Antibody Fv variants against a Synechococcales single-stranded DNA-binding protein

The Fv covered the N-terminal strand of this single-stranded DNA-binding protein, neighbouring strands, and an arginine-rich loop bearing a phenylalanine. All structures and binding effects here are model predictions, and experiments might show otherwise.

Target: MTASITLVGRAATPLAAVFYESGSVRVTFAVTINRRRFGGPSEPFFLELWGKPAQRAHDEVQLGALIGVVGDLRMQDGKPWILVDRLEVLCAPCSDAAEVA

Starting Fv: VH: EVQLVESGGGLVQPGGSLRLSCAASGFDLSLYAIHWVRQAPGKGLEWVAYIGLVFDYTYYADSVKGRFTISADTSKNTAYLQMNSLRAEDTAVYYCARVDELVLILDDGGLGFAYWGQGTLVTVSS VL: DIQMTQSPSSLSASVGDRVTITCRASQSIDDDLAWYQQKPGKAPKLLIYSASSLQSGVPSRFSGSRSGTDFTLTISSLQPEDFATYYCQQDYDDSLTFGQGTKVEIK

The two are predicted to dock like this:
């Protein structure tokens, strides 16, 4: 079973892209959210993107960018992975404490 | 269809122990946090404990710290509340609960518990 | 702990009345508040999340609002099935807390 997830967080690693001869593109990277509650540190979710969302992420997402993500969450090798359906860049990387609200 | 079913309630003497179960169906427990909430007879709701399995976090209300342990067995899709050193004030209906969707907007709260079990009664009496 | 103070503790109203229940937080909690309805012998039912968002399947006569640390649940036209006890709940910090409840009785 998987679960639908909506998340807003910051790109925490450089994007890794693989371009295939078929014309497919696969992008992976990590996103973190800040946890205020329940004592937890920022924890990474690992994103997997294919096709047009992957091309847009490759073109638009920089390390530290604030992004919105909708996709399907699964646990893989003890790590939370999201197969991304939709990704939007909400804010380019900056040092300010801009918040989604 | 998401369902939560509590079991394991009963009558126990002060100082005794019980283990409650929260059997989950219709979703993967490893992807969600499970909360325990209790309600003493004729009283309001009180949050008890939380387990999040994505990052292996647990947290307890001060009233139960050191006496209660929350855990889960993801192979059985079941969460547990081990209750030790029970007191009369622990008498309550115990519910397990879960949020509706995974919405993680900069650790935003206020999502509330959309799914609740039917509750299981724990009576601590001599 | 963040204390949630509900008022009134009980009220009586007629079918069709506008009913307002207030919950005050002891500190700022942003919009991190939910409202529940509970009928005798039943688990609570989520009505409102994030202070003002209506849960799926909940009638539109229920609404929530916030002014600073004061949160309001409104039932615009009370129905017979709305006889219940209502709770607010914050989850802003690690120690989730509920209000003490408001019992709504129909005249």

Binder residues are marked HC (heavy chain) or LC (light chain), and unmarked residues are the target's. Numbering is sequential along each chain. Each variant was made from, and compared with, the best design so far, called the baseline.

1. HC L106F changed a CDR-H3 leucine that packed against Val8. The variant was predicted to enhance affinity and became the baseline. The new ring only grazed Arg36, and HC Val54 lost contact with Met75, so the contacts did not explain the gain.

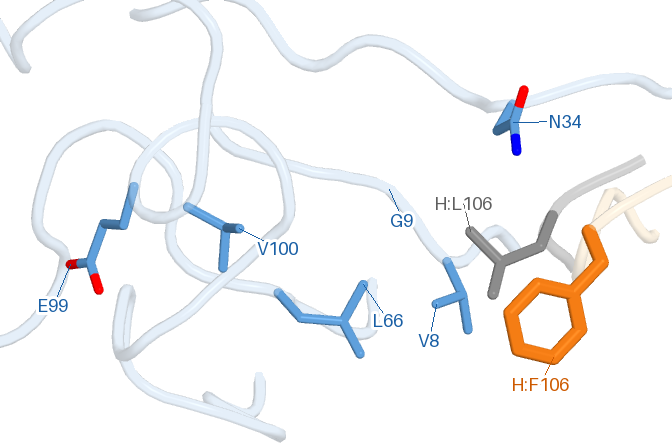
HC L106F near Val8, Asn34 and Leu66, with the old side chain gray, the new one orange and target residues blue. Only one of the repeated predictions is pictured each time, with dashes for its possible hydrogen bonds; the discussion ignores those that don't recur across predictions.

2. HC F55N replaced a CDR-H2 ring lying against Ser42, Glu43, Phe45 and Pro80. Introducing it decreased predicted affinity, and it was dropped. The complex could not be modelled reliably, but a small amide was probably a poor substitute beside the nonpolar Phe45 and Pro80.

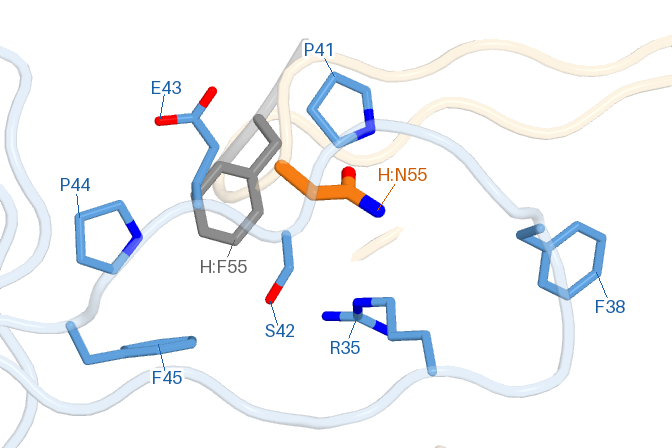
HC F55N with Ser42, Glu43 and Phe45.

3. HC F106W enlarged the ring that grazed Arg36. The computed result was a regression from the baseline. Tryptophan packed against Arg10, Ile33 and Asn34, perhaps too polar a setting overall to repay its bulk. Phenylalanine stayed.

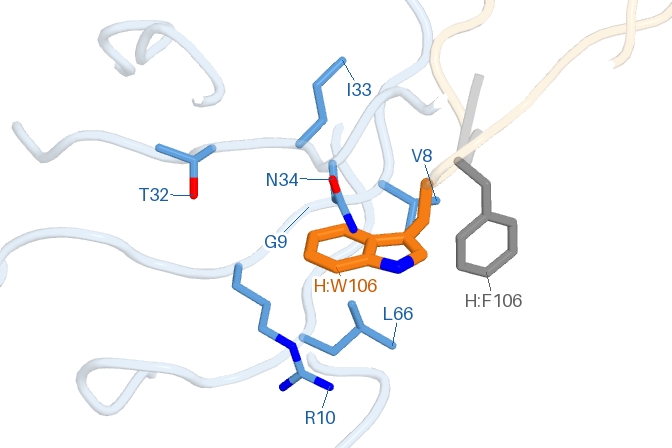
HC F106W with Arg10, Ile33 and Asn34.

4. HC F55V put a small branched side chain in place of the ring on Ser42, Glu43, Phe45 and Pro80. This was an affinity-reducing mutation in the model and was discarded. Its placement was uncertain, though the result suggested that hydrophobicity without the ring's reach was insufficient.

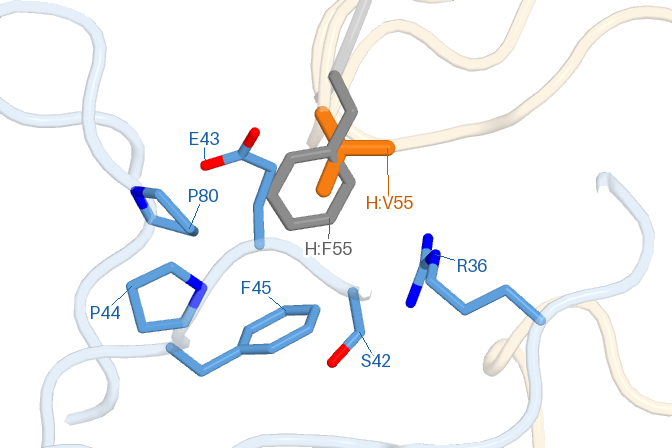
HC F55V with Glu43, Phe45 and Pro80.

5. HC L102Q altered a CDR-H3 leucine that packed on Ile5 and made a backbone-to-backbone hydrogen bond with Thr6. It lowered predicted affinity, so leucine remained. No dependable pose emerged; a polar amide presumably suited Ile5 less well.

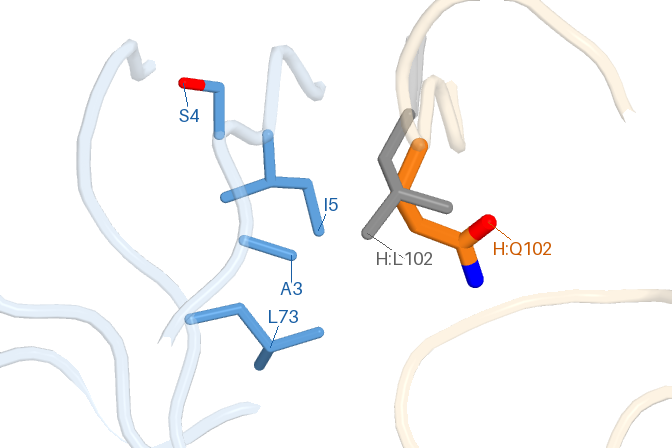
HC L102Q with Ala3, Ile5 and Leu73.

6. HC L104S shortened a residue whose backbone paired with Thr6 and Val8 while its side chain met Leu7, Ile33 and Phe45. The prediction fell far below the baseline, and the variant was rejected. The pose was unresolved, but serine probably left this hydrophobic patch unfilled.

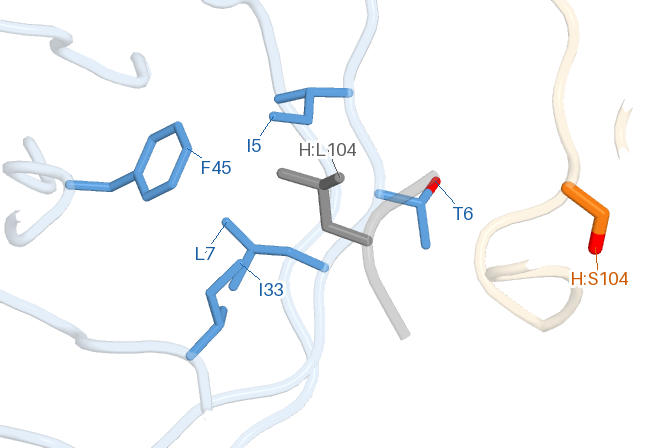
HC L104S laid onto the earlier design's pose, with Leu7, Ile33 and Phe45.

7. LC D94G removed a CDR-L3 side chain that lay against Arg37 and Phe38 and hydrogen-bonded to the Phe38 backbone. The mutation was predicted to be strongly affinity-reducing and was not kept. Without a trustworthy structure, the loss of that bond and a floppier loop were only plausible causes.

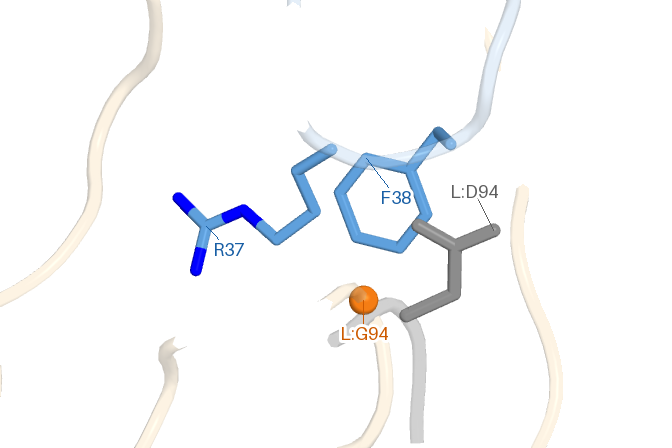
LC D94G with Arg37 and Phe38.

8. HC G52W added an indole at a CDR-H2 position with no consistent target contact. It greatly increased predicted affinity and joined HC L106F in the baseline. The tryptophan packed on Phe38, as HC Phe55 and HC Tyr57 now did, and HC Phe55 also reached Arg35. An aromatic enclosure for Phe38 apparently outweighed the contacts lost, between HC Asp28 and Met1, HC Tyr59 and Phe38, and HC Asp108 and Arg37.

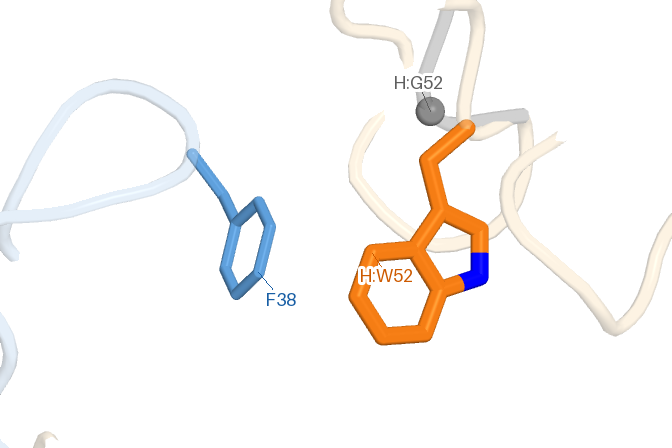
HC G52W with Phe38.

9. HC F55W enlarged the ring now resting on Arg35, Phe38, Ser42 and Phe45. The model showed a large regression, and the baseline held. Tryptophan lay on Glu43, Pro44 and Pro80 instead, away from both target phenylalanines. Together with the asparagine and valine variants, this suggested a site sized for phenylalanine.

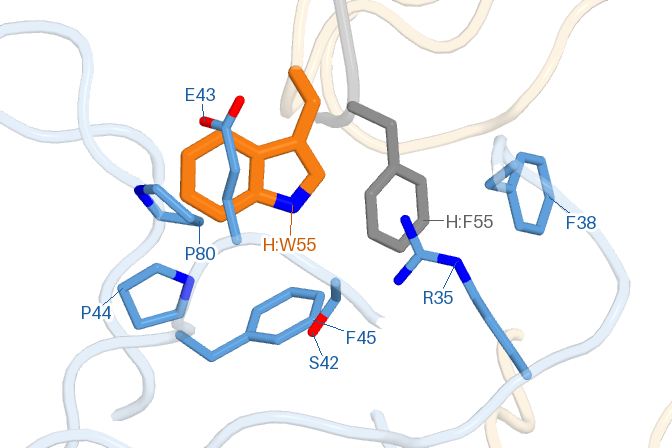
HC F55W with Phe38, Glu43, Pro44, Phe45 and Pro80.

10. HC S30Y replaced a CDR-H1 serine that just brushed Met75. The variant was computed to reduce affinity sharply and was set aside. It gave no reliable pose, leaving crowding at the interface edge as a guess.

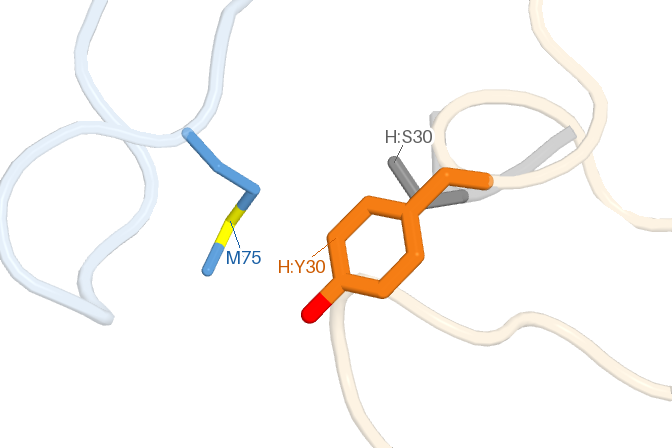
HC S30Y with Met75.

11. HC E101A trimmed a CDR-H3 glutamate with no lasting target contact. Introducing it greatly decreased predicted affinity, and it was abandoned. Alanine made no steady contact either. HC Phe55 lost Phe38, while HC Val54 gained Met75 and the HC Asp107 backbone bonded to Arg36. The effect was probably indirect, perhaps through loop shape.

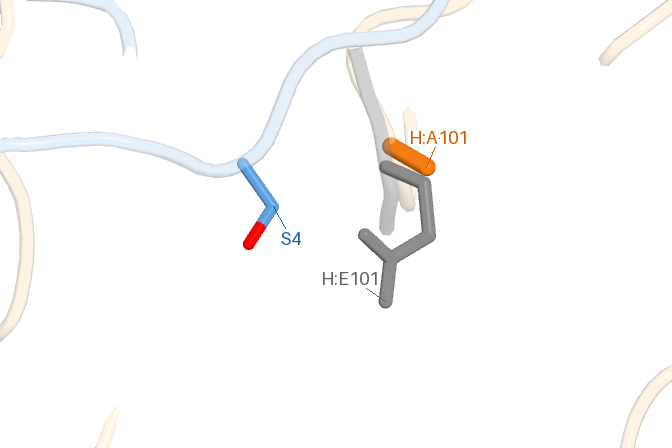
HC E101A with Ser4.

12. LC D93E lengthened a CDR-L3 acid that lightly touched Arg37. The prediction was essentially unchanged from the baseline, which kept aspartate. Glutamate touched Arg37 just as lightly, so with the charge preserved, the extra length seemed to matter little.

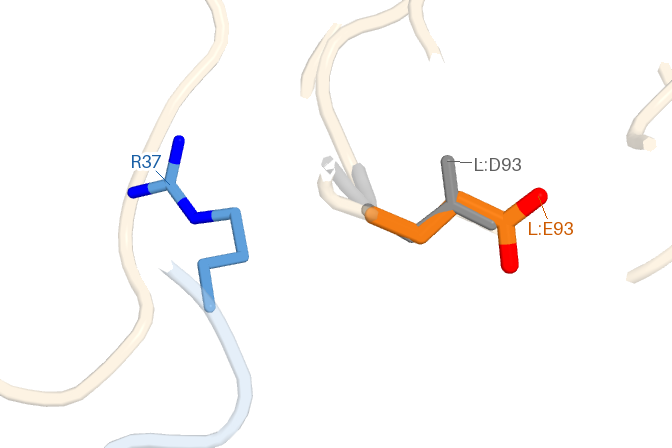
LC D93E with Arg37.

13. HC L102R put a charge on the residue that met Ile5 and paired with the Thr6 backbone. It was modelled as strongly affinity-reducing and was rejected. Arginine held neither contact, and HC Phe55 shifted from Arg35 and Phe38 to Pro80. Although HC Phe106 picked up Ile5, a charged group seemed ill suited to this nonpolar spot.

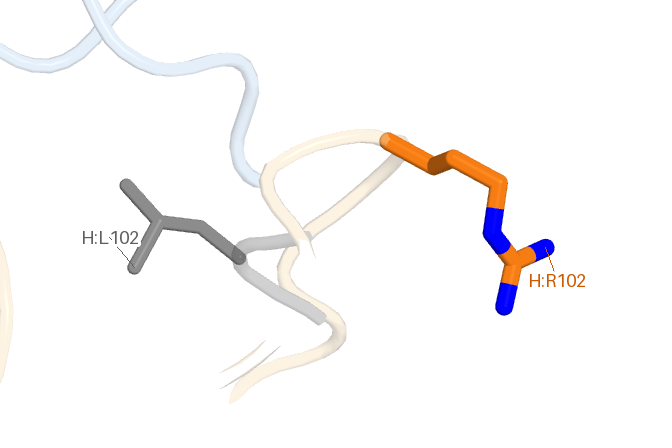
HC L102R, with the old binder laid onto the new pose and no target residue near enough to draw.

14. HC E101R reversed the charge of the glutamate that had no steady target partner. It increased predicted affinity and was carried into the baseline. Arginine also lacked a steady partner, and LC Asp91 lost its salt bridge to Arg37, so contacts offered no explanation. Since alanine had fared badly, removing the acid was not enough; a long side chain may have supported the loop.

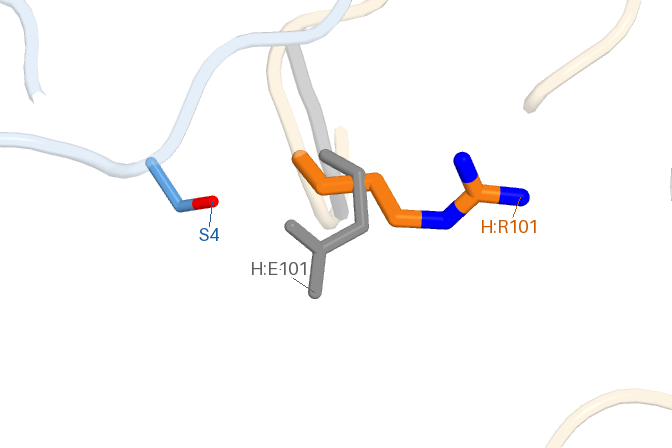
HC E101R with Ser4.

15. HC L102W placed a bulky ring where leucine had met Ile5 and the Thr6 backbone. The computed outcome was a steep regression, and leucine was retained. Tryptophan reached Ile5, Phe45 and Leu73, but the Thr6 hydrogen bond disappeared and HC Phe55 lost Phe38. The added bulk probably disturbed the strand pairing.

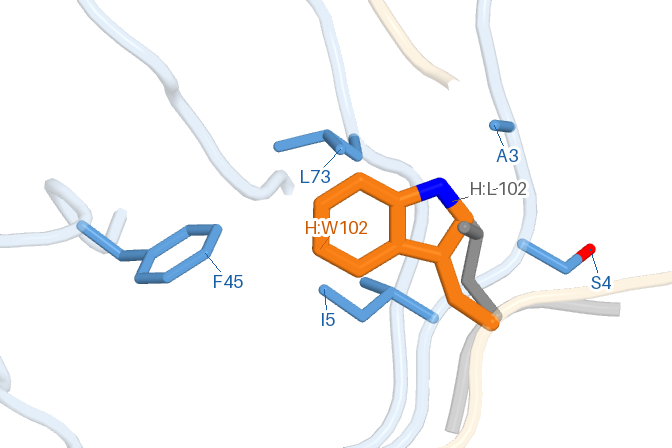
HC L102W with Ile5, Phe45 and Leu73.

16. HC I105Y exchanged a CDR-H3 isoleucine that rested on Val8. The variant was predicted to be affinity-reducing and was not adopted. Tyrosine touched both Thr6 and Val8, and LC Asp32 gained a salt bridge to Arg36, but HC Asp107 lost its hydrogen bonds with Arg37. The larger ring may have displaced that part of CDR-H3.

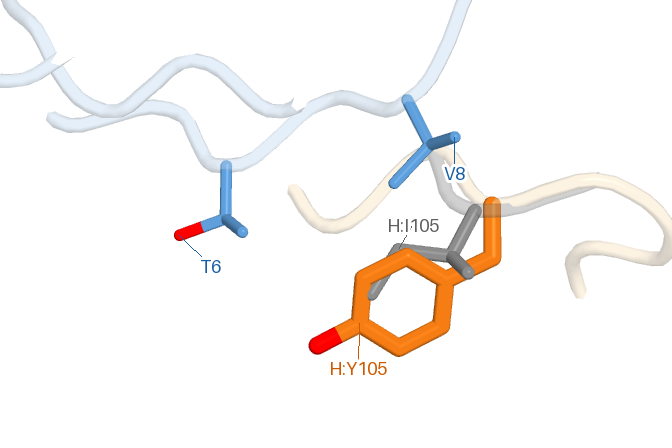
HC I105Y with Thr6 and Val8.

17. HC L104V shortened the leucine that packed on Leu7, Ile33 and Phe45 and paired with the Thr6 and Val8 backbones. It cut predicted affinity sharply, leaving the baseline in place. Valine kept the backbone bonds and still touched Ile33 and Phe45, but missed Leu7, and some binder contacts with Arg35, Arg37 and Gly39 lapsed. As with serine, the side chain appeared too short.

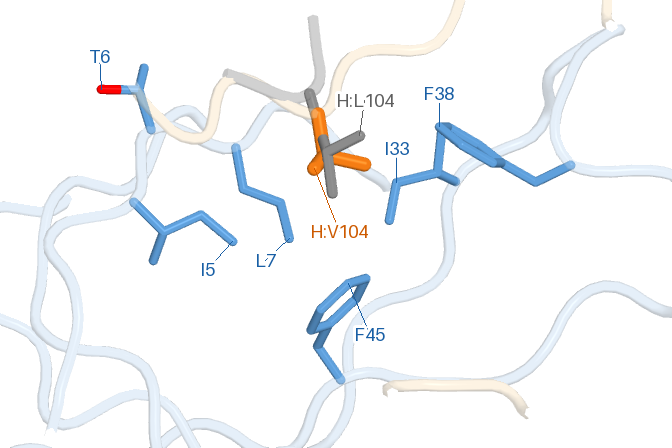
HC L104V with Leu7, Ile33 and Phe45.

The best design overall was HC G52W/E101R/L106F with an unchanged LC. It was predicted to bind far better than the starting Fv, and its interface was modelled with confidence.

Final Fv: VH: EVQLVESGGGLVQPGGSLRLSCAASGFDLSLYAIHWVRQAPGKGLEWVAYIWLVFDYTYYADSVKGRFTISADTSKNTAYLQMNSLRAEDTAVYYCARVDRLVLIFDDGGLGFAYWGQGTLVTVSS VL: DIQMTQSPSSLSASVGDRVTITCRASQSIDDDLAWYQQKPGKAPKLLIYSASSLQSGVPSRFSGSRSGTDFTLTISSLQPEDFATYYCQQDYDDSLTFGQGTKVEIK

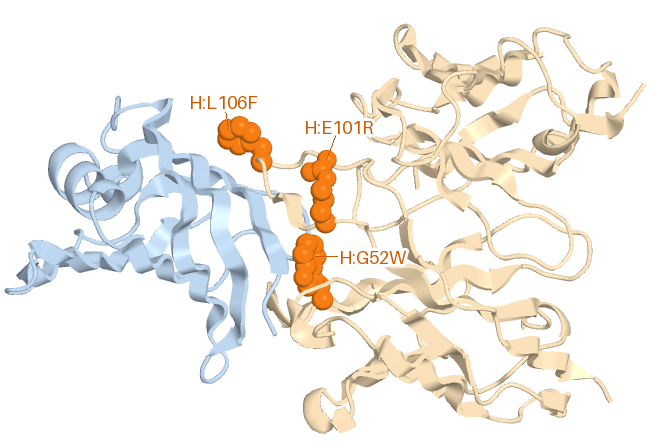
The final complex, with the target pale blue, the binder pale orange and side chains that differ from the start as orange spheres.

On the target's N-terminal strand, the predictions favored backbone pairing with Thr6 and Val8, supported by leucines at HC 102, against Ile5, and HC 104, against Leu7, Ile33 and Phe45. Isoleucine was preferred at HC 105, and phenylalanine at HC 106, which ended up on Val8 and Leu66. HC Leu31 covered Ala3, Leu73 and Met75 but was never varied.

On the target's loop, they favored aromatics around Phe38: HC Trp52 and HC Phe55, alongside HC Tyr50 and HC Tyr57. LC Asp94 bonded to the Phe38 backbone, while HC Asp107 and LC Asp93 formed salt bridges with Arg36. Arginine did best at HC 101, for reasons that remained unclear.

The predictions argued against shortening HC 104, polar or oversized residues at HC 102, smaller or larger ones at HC 55, tyrosine at HC 30 or HC 105, tryptophan at HC 106, alanine at HC 101 and glycine at LC 94. Extra bulk helped most where a glycine had left room beside Phe38; elsewhere, touching more of the target often came with weaker predicted binding.